# Reading a Nanobody Interface, Mutation by Mutation

A glutamate on a β-strand marks this site on the Mth938-like domain-containing protein from Profftella. Nearby, a helix offers hydrophobic side chains flanked by an arginine and an aspartate. The binder was a nanobody (VHH) of 113 residues. All structures and binding changes here came from computation, and none was observed experimentally.

Target sequence: MELKKIINTKHQTIVAYTNYGVKFRNGIFYTKSFLVSPEIDPIFWSINKYNFLTKKDFIHISKFNPSVVILGTGNIQHFIHPKLTYILTQKNIGIECMNNQAACRTYNILVSDDIKAMLALILD

Starting nanobody: EVQLVESGGGVVQPGGSLRLSCVASRIGFGFILMAWYRQTPGNQRDWLATILSSSFISYADSVKGRFTVSRDNAKNTVYLQMNSLRPEDTALYYCRDRFYGYWGQGTLVTVSS

Backbone model:
């Protein structure tokens, strides 16, 4: 009987969002910005404020080919100019911006519905 | 506290169309993650479609191509346009806020000749 190592990728979700970081179901705790999807481990992201985002960030994100990107822009929602996210629109990839708490919750809900979501979370 | 109110249900012939509306009671509610479901007697509610606040929409295979979800954020309203209706589409239709956890009361659609 093989009980232990097969972790269903549907369960690679966030179990805690706190004042100082984010904990995933696999136990790993992140205090810096990251990209994550159900099929990949969190990838370190050097952006620590929404206003440092560039087109290159969204070009990089687009290469993962998610159905939708959930962008957490920090403790409050910030406006992200469409010129930065245009590559996603061209590829029919959704982009949804919100504060970090809402982003984590939205990501978990979409993953539970088997939607190919990517969470891009900016932690300051 | 928010109430979701569905409307637009009714009786329609096979092949016909209906548009359902779901209105949130509080102005400035701000839809984040809304979904449509339907339920026939004795069955669980079936997911039909999900719409996020900007542009992302996803459909169940059973309704893809026939049903369209849209929204009007100024009116705090989400719509379900149902085309090419069939007798098996007869059900109580619900909208749901998945983010905050609210259900509407449902609106009945009957497709019969």
């Amino acid at each position: 009987m093989e009980l232990k190592k097969i972790i269903n990728t549907k369960h690679q979700t966030i179990v805690a969002y706190t004042n100082y970081g984010v904990k995933f179901r696999n136990g790993i705790f992140y205090t810096k910005s990251f990209l994550v999807s159900p099929e990949i481990d969190p990838i370190f992201w050097s952006i620590n404020k929404y206003n440092f985002l560039t087109k290159k960030d969204f070009i990089h994100i687009s290469k993962f080919n998610p159905s939708v990107v959930i962008l957490g822009t920090g403790n409050i929602q910030h406006f992200i100019h469409p010129k930065l996210t245009y590559i996603l629109t061209q590829k029919n990839i959704g982009i949804e911006c919100m504060n970090n708490q809402a982003a984590c919750r939205t990501y978990n809900i979409l993953v539970s519905d088997d939607i190919k979501a990517m969470l891009a979370l900016i932690l300051d | 506290e928010v109430q979701l109110v569905e409307s637009g249900g009714g009786v329609v012939q096979p092949g016909g169309s209906l548009r359902l509306s779901c209105v949130a009671s509080r102005i400035g509610f701000g839809f984040i993650l809304m979904a449509w479901y339907r339920q026939t007697p004795g069955n669980q509610r079936d997911w039909l479609a999900t719409i996020l606040s900007s542009s992302f929409i996803s459909y169940a295979d059973s309704v893809k191509g026939r049903f369209t979800v849209s929204r009007d954020n100024a009116k705090n309203t989400v719509y379900l346009q149902m085309n090419s209706l069939r007798p098996e589409d007869t059900a109580l239709y619900y909208c749901r806020d998945r983010f905050y956890g609210y259900w509407g009361q449902g609106t009945l659609v009957t497709v019969s000749s």

Numbering runs sequentially along each chain, with no antibody scheme. The glutamate is target E96, and the helix carries target R105, T106, I109, L110 and D113. Each step mutated the nanobody and was compared with the parent sequence, the best design up to that point.

## 1. T50→N and F56→L

In CDR2, T50 grazed target D113. F56 packed against target S67, V68 and I115, and its backbone hydrogen-bonded to E96. It seemed from the prediction that this variant bound far less strongly than the parent sequence. No reliable pose emerged. Leucine may have covered the ring's patch poorly, though N50 could share the blame.

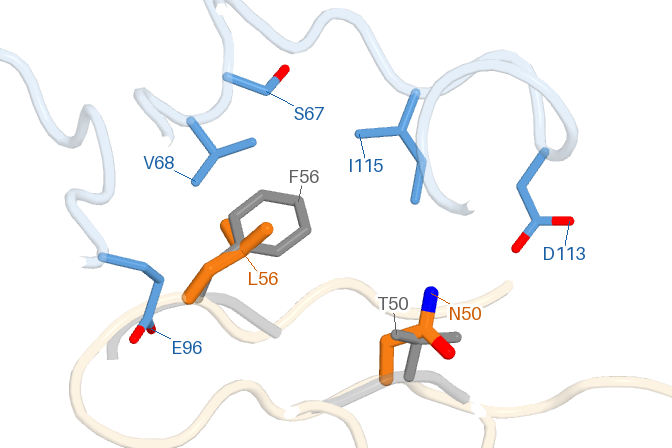
F56→L and T50→N near target S67, V68, E96, D113 and I115, with old side chains gray, new ones orange and target residues blue. Dashes in these pictures mark polar contacts in a single prediction; the description keeps to bonds found in a majority of the models.

## 2. L52→S and R98→K

L52 in CDR2 lay against target E96 and L110, while R98 in CDR3 rested on target I109 and formed a salt bridge with D113. The bottom line was much poorer predicted binding, with no dependable placement. Serine offers little hydrophobic surface, and lysine keeps arginine's charge but lacks its flat guanidinium group. Either could have mattered.

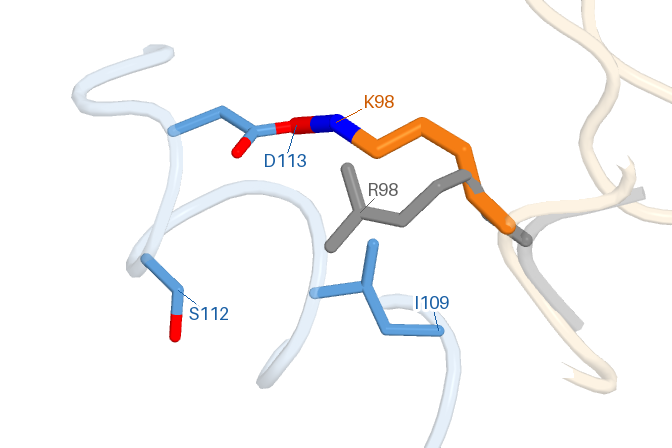
R98→K near target I109, S112 and D113.

## 3. L33→F and S55→A

L33 in CDR1 packed on target I109 and L110, and the backbone of S55 hydrogen-bonded to E96. With these mutations, binding was expected to be poorer. F33 added target T106, but A55 hardly reached E96, F56 lost its bond there, and L52 left L110. The looser CDR2 probably outweighed the extra packing.

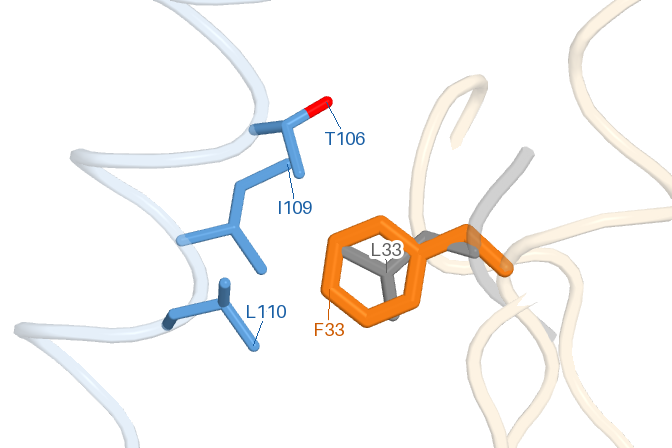
L33→F against target T106, I109 and L110.

## 4. L52→I, S53→G, S54→V and S55→N

L52 touched target E96 and L110, and all three serines hydrogen-bonded to E96. Under these mutations, computed affinity went down sharply. I52 kept only L110, which L33 lost, and every hydrogen bond from positions 53 to 56 to E96 vanished. Losing that network was the likely cause.

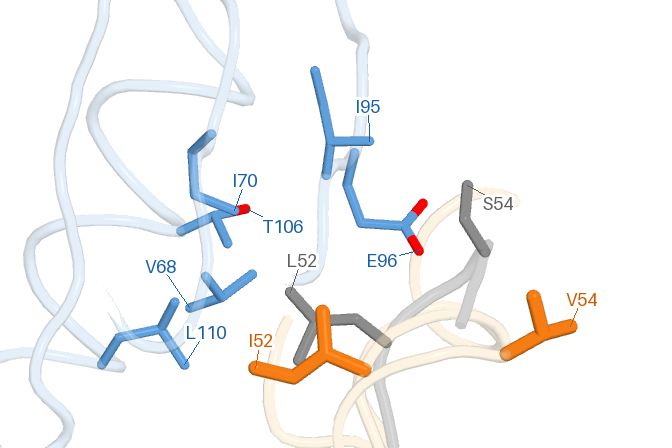
L52→I and S54→V near target I95, E96 and L110.

## 5. I32→T, S53→D, F56→I and F99→D

I32 brushed target T106, S53 bonded to E96, and F56 covered the V68 patch. F99 in CDR3 packed on target A102 and R105, with a backbone bond to R105. Upon mutation, the modelled complex formed far less readily, and its pose was uncertain. Two aromatic rings were gone, and D53 may have repelled target E96.

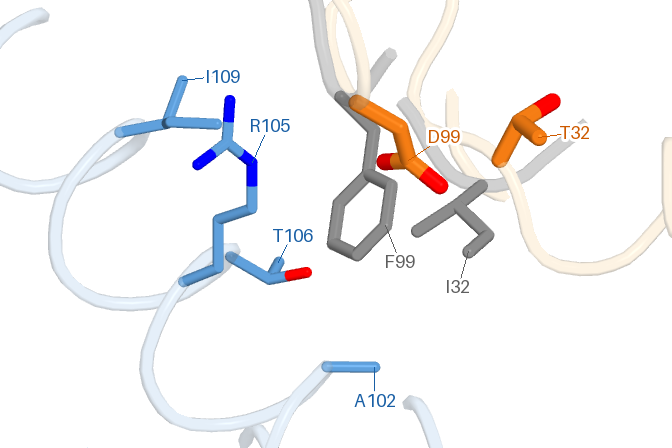
F99→D and I32→T, laid onto the parent's pose near target A102, R105 and T106.

## 6. L33→M and F99→I

L33 sat on target I109 and L110, and F99 on target A102 and R105. Together, these mutations increased the nanobody's predicted affinity. M33 kept both partners, while I99 packed on R105 and T106 without the backbone bond. Elsewhere, I32 gained target M98, F56 added packing on E96, and L52 traded L110 for T106. More adaptable nonpolar side chains perhaps let the loops settle. This variant became the parent sequence.

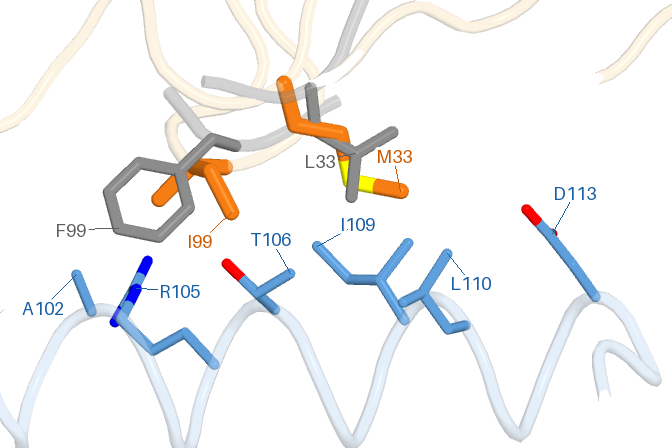
F99→I and L33→M along target R105, T106, I109 and L110.

## 7. F29→I and S54→T

F29 in CDR1 had no lasting target contact, whereas S54 hydrogen-bonded to target E96 through backbone and side chain. This variant seemed, in the model, to bind far less strongly, and it found no convincing pose. Threonine's β-branch may have strained the CDR2 turn, or F29 may have supported its own loop.

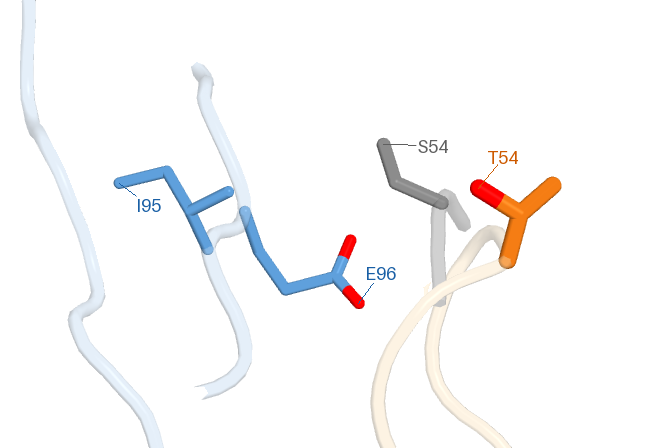
S54→T beside target I95 and E96.

## 8. F56→W and I99→E

F56 packed on target S67, V68, E96 and I115, and I99 on target R105 and T106. The computed verdict was much poorer binding. W56 bonded to the S67 backbone and reached G94, while E99 formed a salt bridge with R105. However, positions 55 and 56 lost their bonds to E96, and positions 52 and 99 left T106. The new polar contacts apparently could not repay those losses.

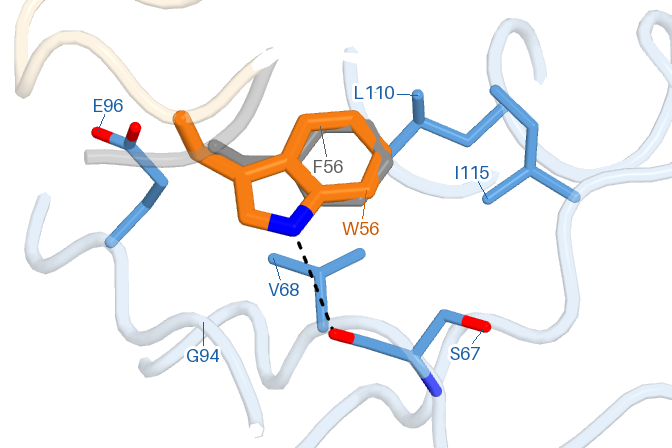
F56→W among target S67, V68, G94, E96 and I115.

## 9. F29→S and I32→N

F29 made no persistent contact, and I32 packed on target M98. With both replaced, predicted binding was poorer. S29 skimmed target N99 and A102, and N32 still met M98. Yet L52 left T106, and S55 and F56 lost their bonds to E96, suggesting that CDR1 helped position CDR2.

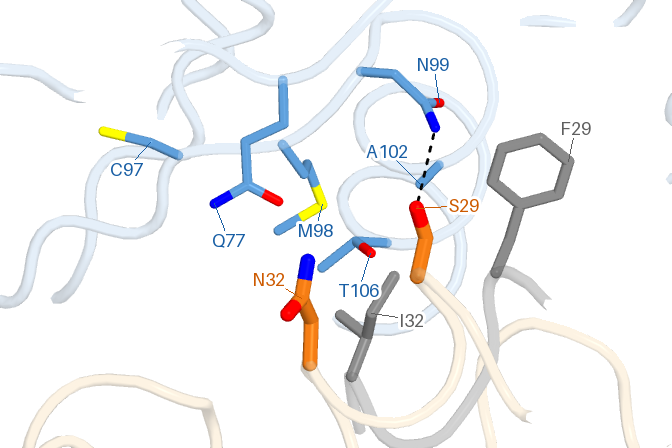
I32→N and F29→S near target M98, N99 and A102.

## 10. G30→P, S53→I, S54→G and I99→D

G30 had no stable contact, both serines bonded to target E96, and I99 packed on R105 and T106. Under these mutations, modelled affinity went down. P30 stayed clear, G54 kept its backbone bond, and I53 and D99 barely reached E96 and R105, respectively. M33 gained T106 and L52 returned from T106 to L110, which probably failed to offset the lost bonds and packing.

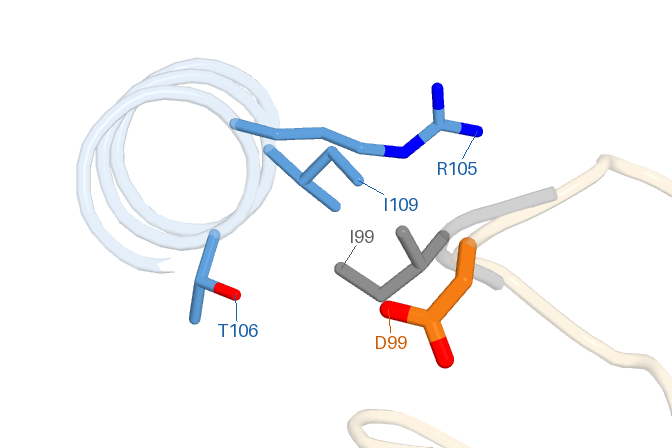
I99→D near target R105, T106 and I109.

## 11. M33→V, S54→G, F56→W and S58→G

M33 touched target I109 and L110, S54 bonded to E96, F56 covered the V68 patch, and S58 grazed I115. The complex was predicted to form less readily. The pose shifted, bringing nanobody W47 onto target D113 and I115, and T50 into a bond with D113. G54 and W56 kept backbone bonds to E96, but V33 exchanged L110 for T106, S53 released E96, and I32 left M98. The shift apparently cost more than it gained.

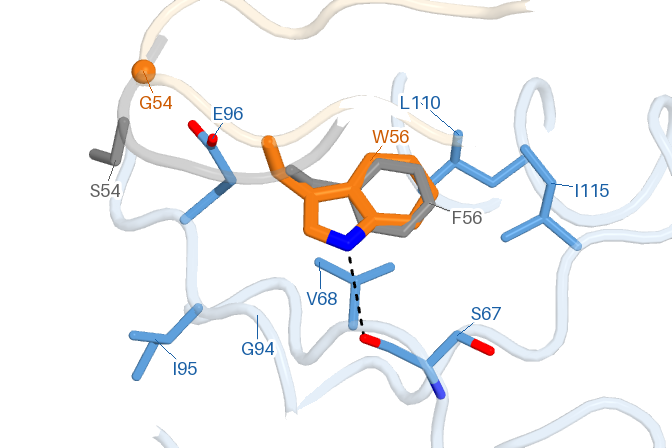
F56→W and S54→G near target S67, V68, E96 and I115.

## 12. L52→W, F56→T, S58→T and Y100→W

L52 packed on target E96 and T106, and F56 on the V68 patch. S58 and Y100 only brushed target I115 and R105, respectively. These mutations greatly decreased computed affinity, leaving no trustworthy pose. Crowding at 52 and lost coverage at 56 were plausible causes, but no mutation could be judged alone.

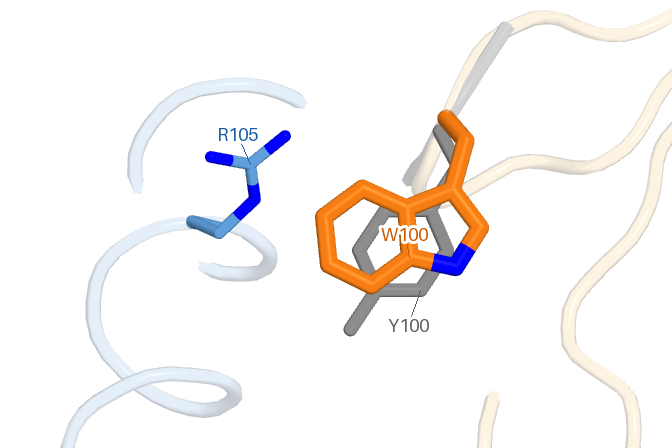
Y100→W, laid onto the parent's pose beside target R105.

## 13. F29→M, L52→F, F56→R and R98→E

F29 lacked a steady partner, L52 and F56 flanked target E96, and R98 paired with target D113. The prediction suggested far weaker binding, without a settled pose. R56 would have brought charge to a largely nonpolar patch, and E98 would have faced a like charge.

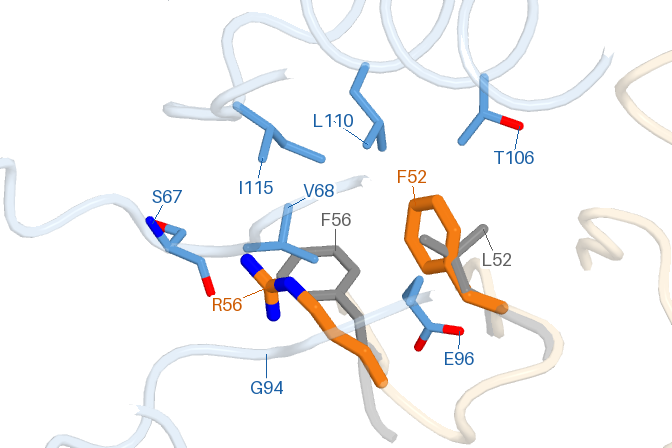
F56→R and L52→F, laid onto the parent's pose near target V68, E96, T106 and I115.

## 14. I99→L and Y100→W

I99 packed on target R105 and T106, while Y100 hardly met R105. The bottom line was improved predicted binding. L99 kept both partners and restored A102 and the backbone bond to R105. W100 packed on target Q101 and R105. Both probably helped bury the arginine's long side chain, although their shares could not be separated. This variant became the parent sequence.

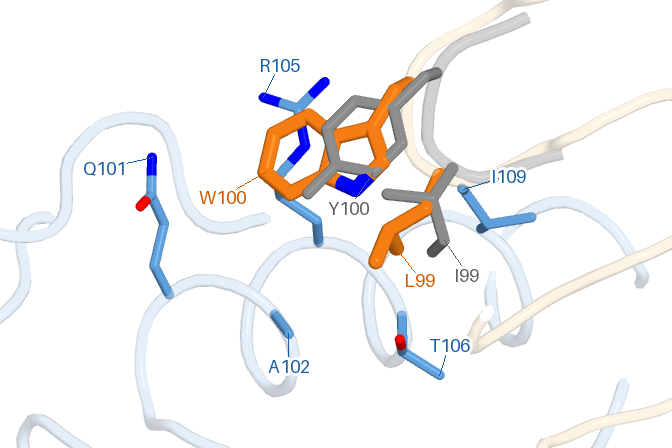
I99→L and Y100→W around target Q101, A102, R105 and T106.

## 15. I32→F, S54→I, S55→R and F56→D

I32 rested on target M98, both serines bonded to E96, and F56 covered V68 and I115. With these mutations, binding was expected to be far poorer. No credible pose remained. D56 placed an acid near nonpolar surface and target E96, while β-branched I54 may have distorted the turn.

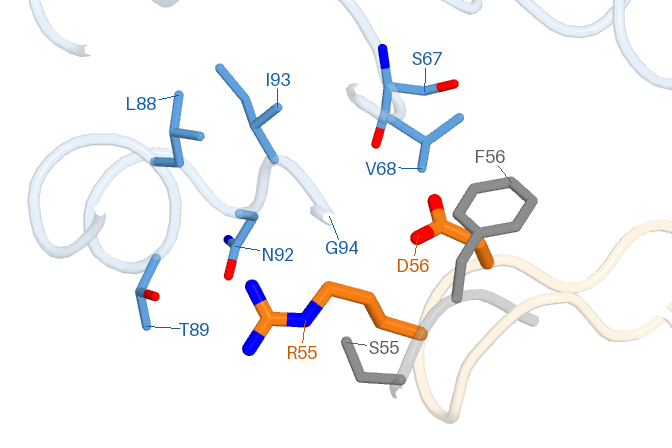
F56→D and S55→R near target S67, V68, N92 and G94.

## 16. I32→L and R98→D

I32 contacted target M98, and nanobody R98 lay on target I109 while pairing with D113. Under these mutations, predicted affinity fell steeply, and the model could not place the nanobody with confidence. Turning a salt bridge into repulsion seemed a likelier cause than the conservative change at 32.

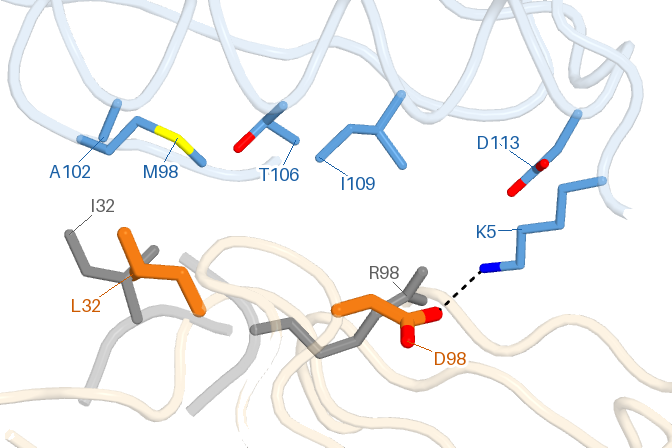
R98→D and I32→L near target M98, I109 and D113.

## 17. L52→E and F56→I

L52 packed on target E96 and T106, and F56 on target S67, V68, E96 and I115. The modelled complex formed much less readily, with no secure pose. E52 would have put an acid against E96, while isoleucine offered less surface than the ring.

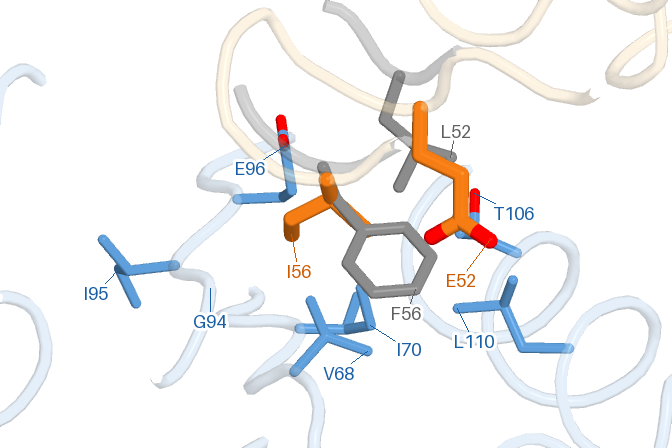
F56→I and L52→E, laid onto the parent's pose near target V68, E96 and T106.

## 18. F56→H and S58→V

F56 occupied the V68 patch, and S58 skimmed target I115. These mutations greatly decreased expected affinity. H56 bonded to the backbones of target S67 and G94, and V58 packed on S67 and I115. The pose moved, drawing nanobody Y37 and W47 to D113, while I32 lost M98, L52 lost T106, and positions 55 and 56 released E96. A smaller, more polar ring apparently held the loop poorly.

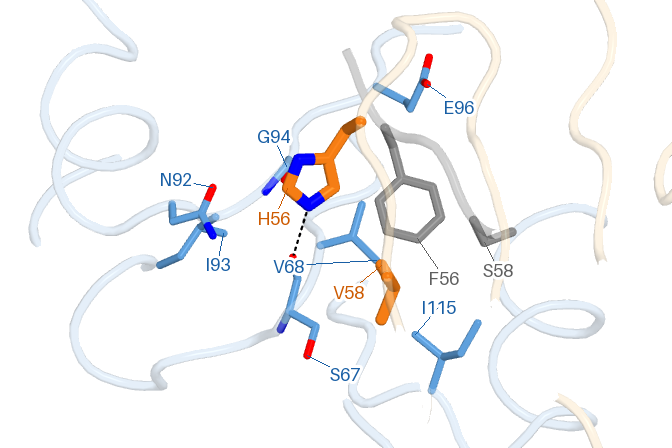
F56→H and S58→V near target S67, V68, G94 and I115.

## 19. G30→P, S53→F, S54→R and S55→G

G30 had no regular contact. All three serines bonded to target E96 through their backbones, and S53 and S54 also used their hydroxyls. In the model, this variant seemed to bind more strongly than the parent sequence. F53, R54 and G55 kept the backbone bonds, so the hydroxyls were dispensable here. R54 added packing on target I95 and E96, while L52 left T106 and P30 stayed clear. Positive charge near E96 and glycine's freedom in the turn may both have helped. These mutations were kept.

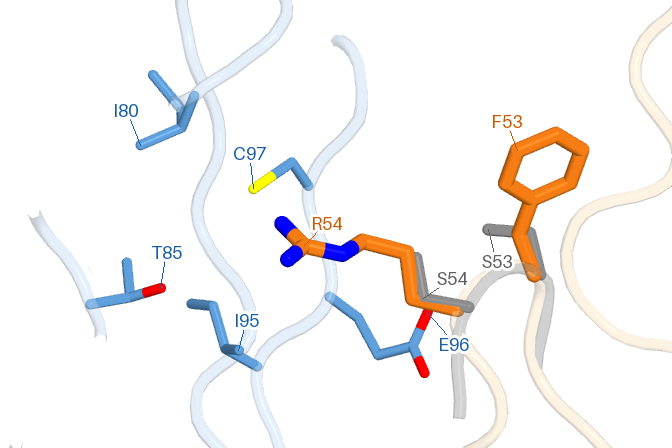
S54→R and S53→F near target I80, T85, I95, E96 and C97.

## What the target wants

The best design combined steps 6, 14 and 19. It was predicted to bind far better than the start, with a confidently modelled interface.

Final nanobody: EVQLVESGGGVVQPGGSLRLSCVASRIGFPFIMMAWYRQTPGNQRDWLATILFRGFISYADSVKGRFTVSRDNAKNTVYLQMNSLRPEDTALYYCRDRLWGYWGQGTLVTVSS

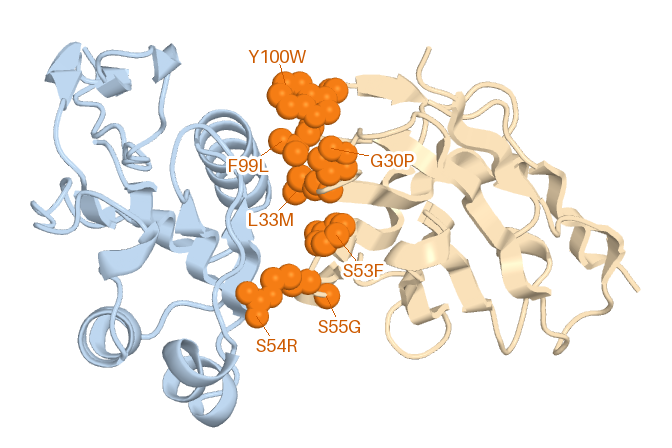
The final complex, with the target pale blue, the nanobody pale orange and side chains that differ from the start as orange spheres.

The predictions favored a CDR2 whose backbone at positions 53 to 56 hydrogen-bonded to target E96. The side chains at 53 to 55 could change, and F53, R54 and G55 scored best as a set. Beside them, the predictions favored leucine at 52 and phenylalanine at 56, the latter covering target S67, V68 and I115. Every variant replacing either fared worse, though always with other mutations present.

Along the helix, the model preferred flexible, nonpolar M33 on target I109 and L110, R98 paired with target D113, and hydrophobic L99 and W100 around target R105. I32 added nonpolar packing on target M98.

The predictions argued against acids at 52, 53, 56, 98 and 99, and against β-branched residues at 54, although none was tested alone. They also disfavored new contacts, even a salt bridge, that came at the expense of the backbone bonds to target E96.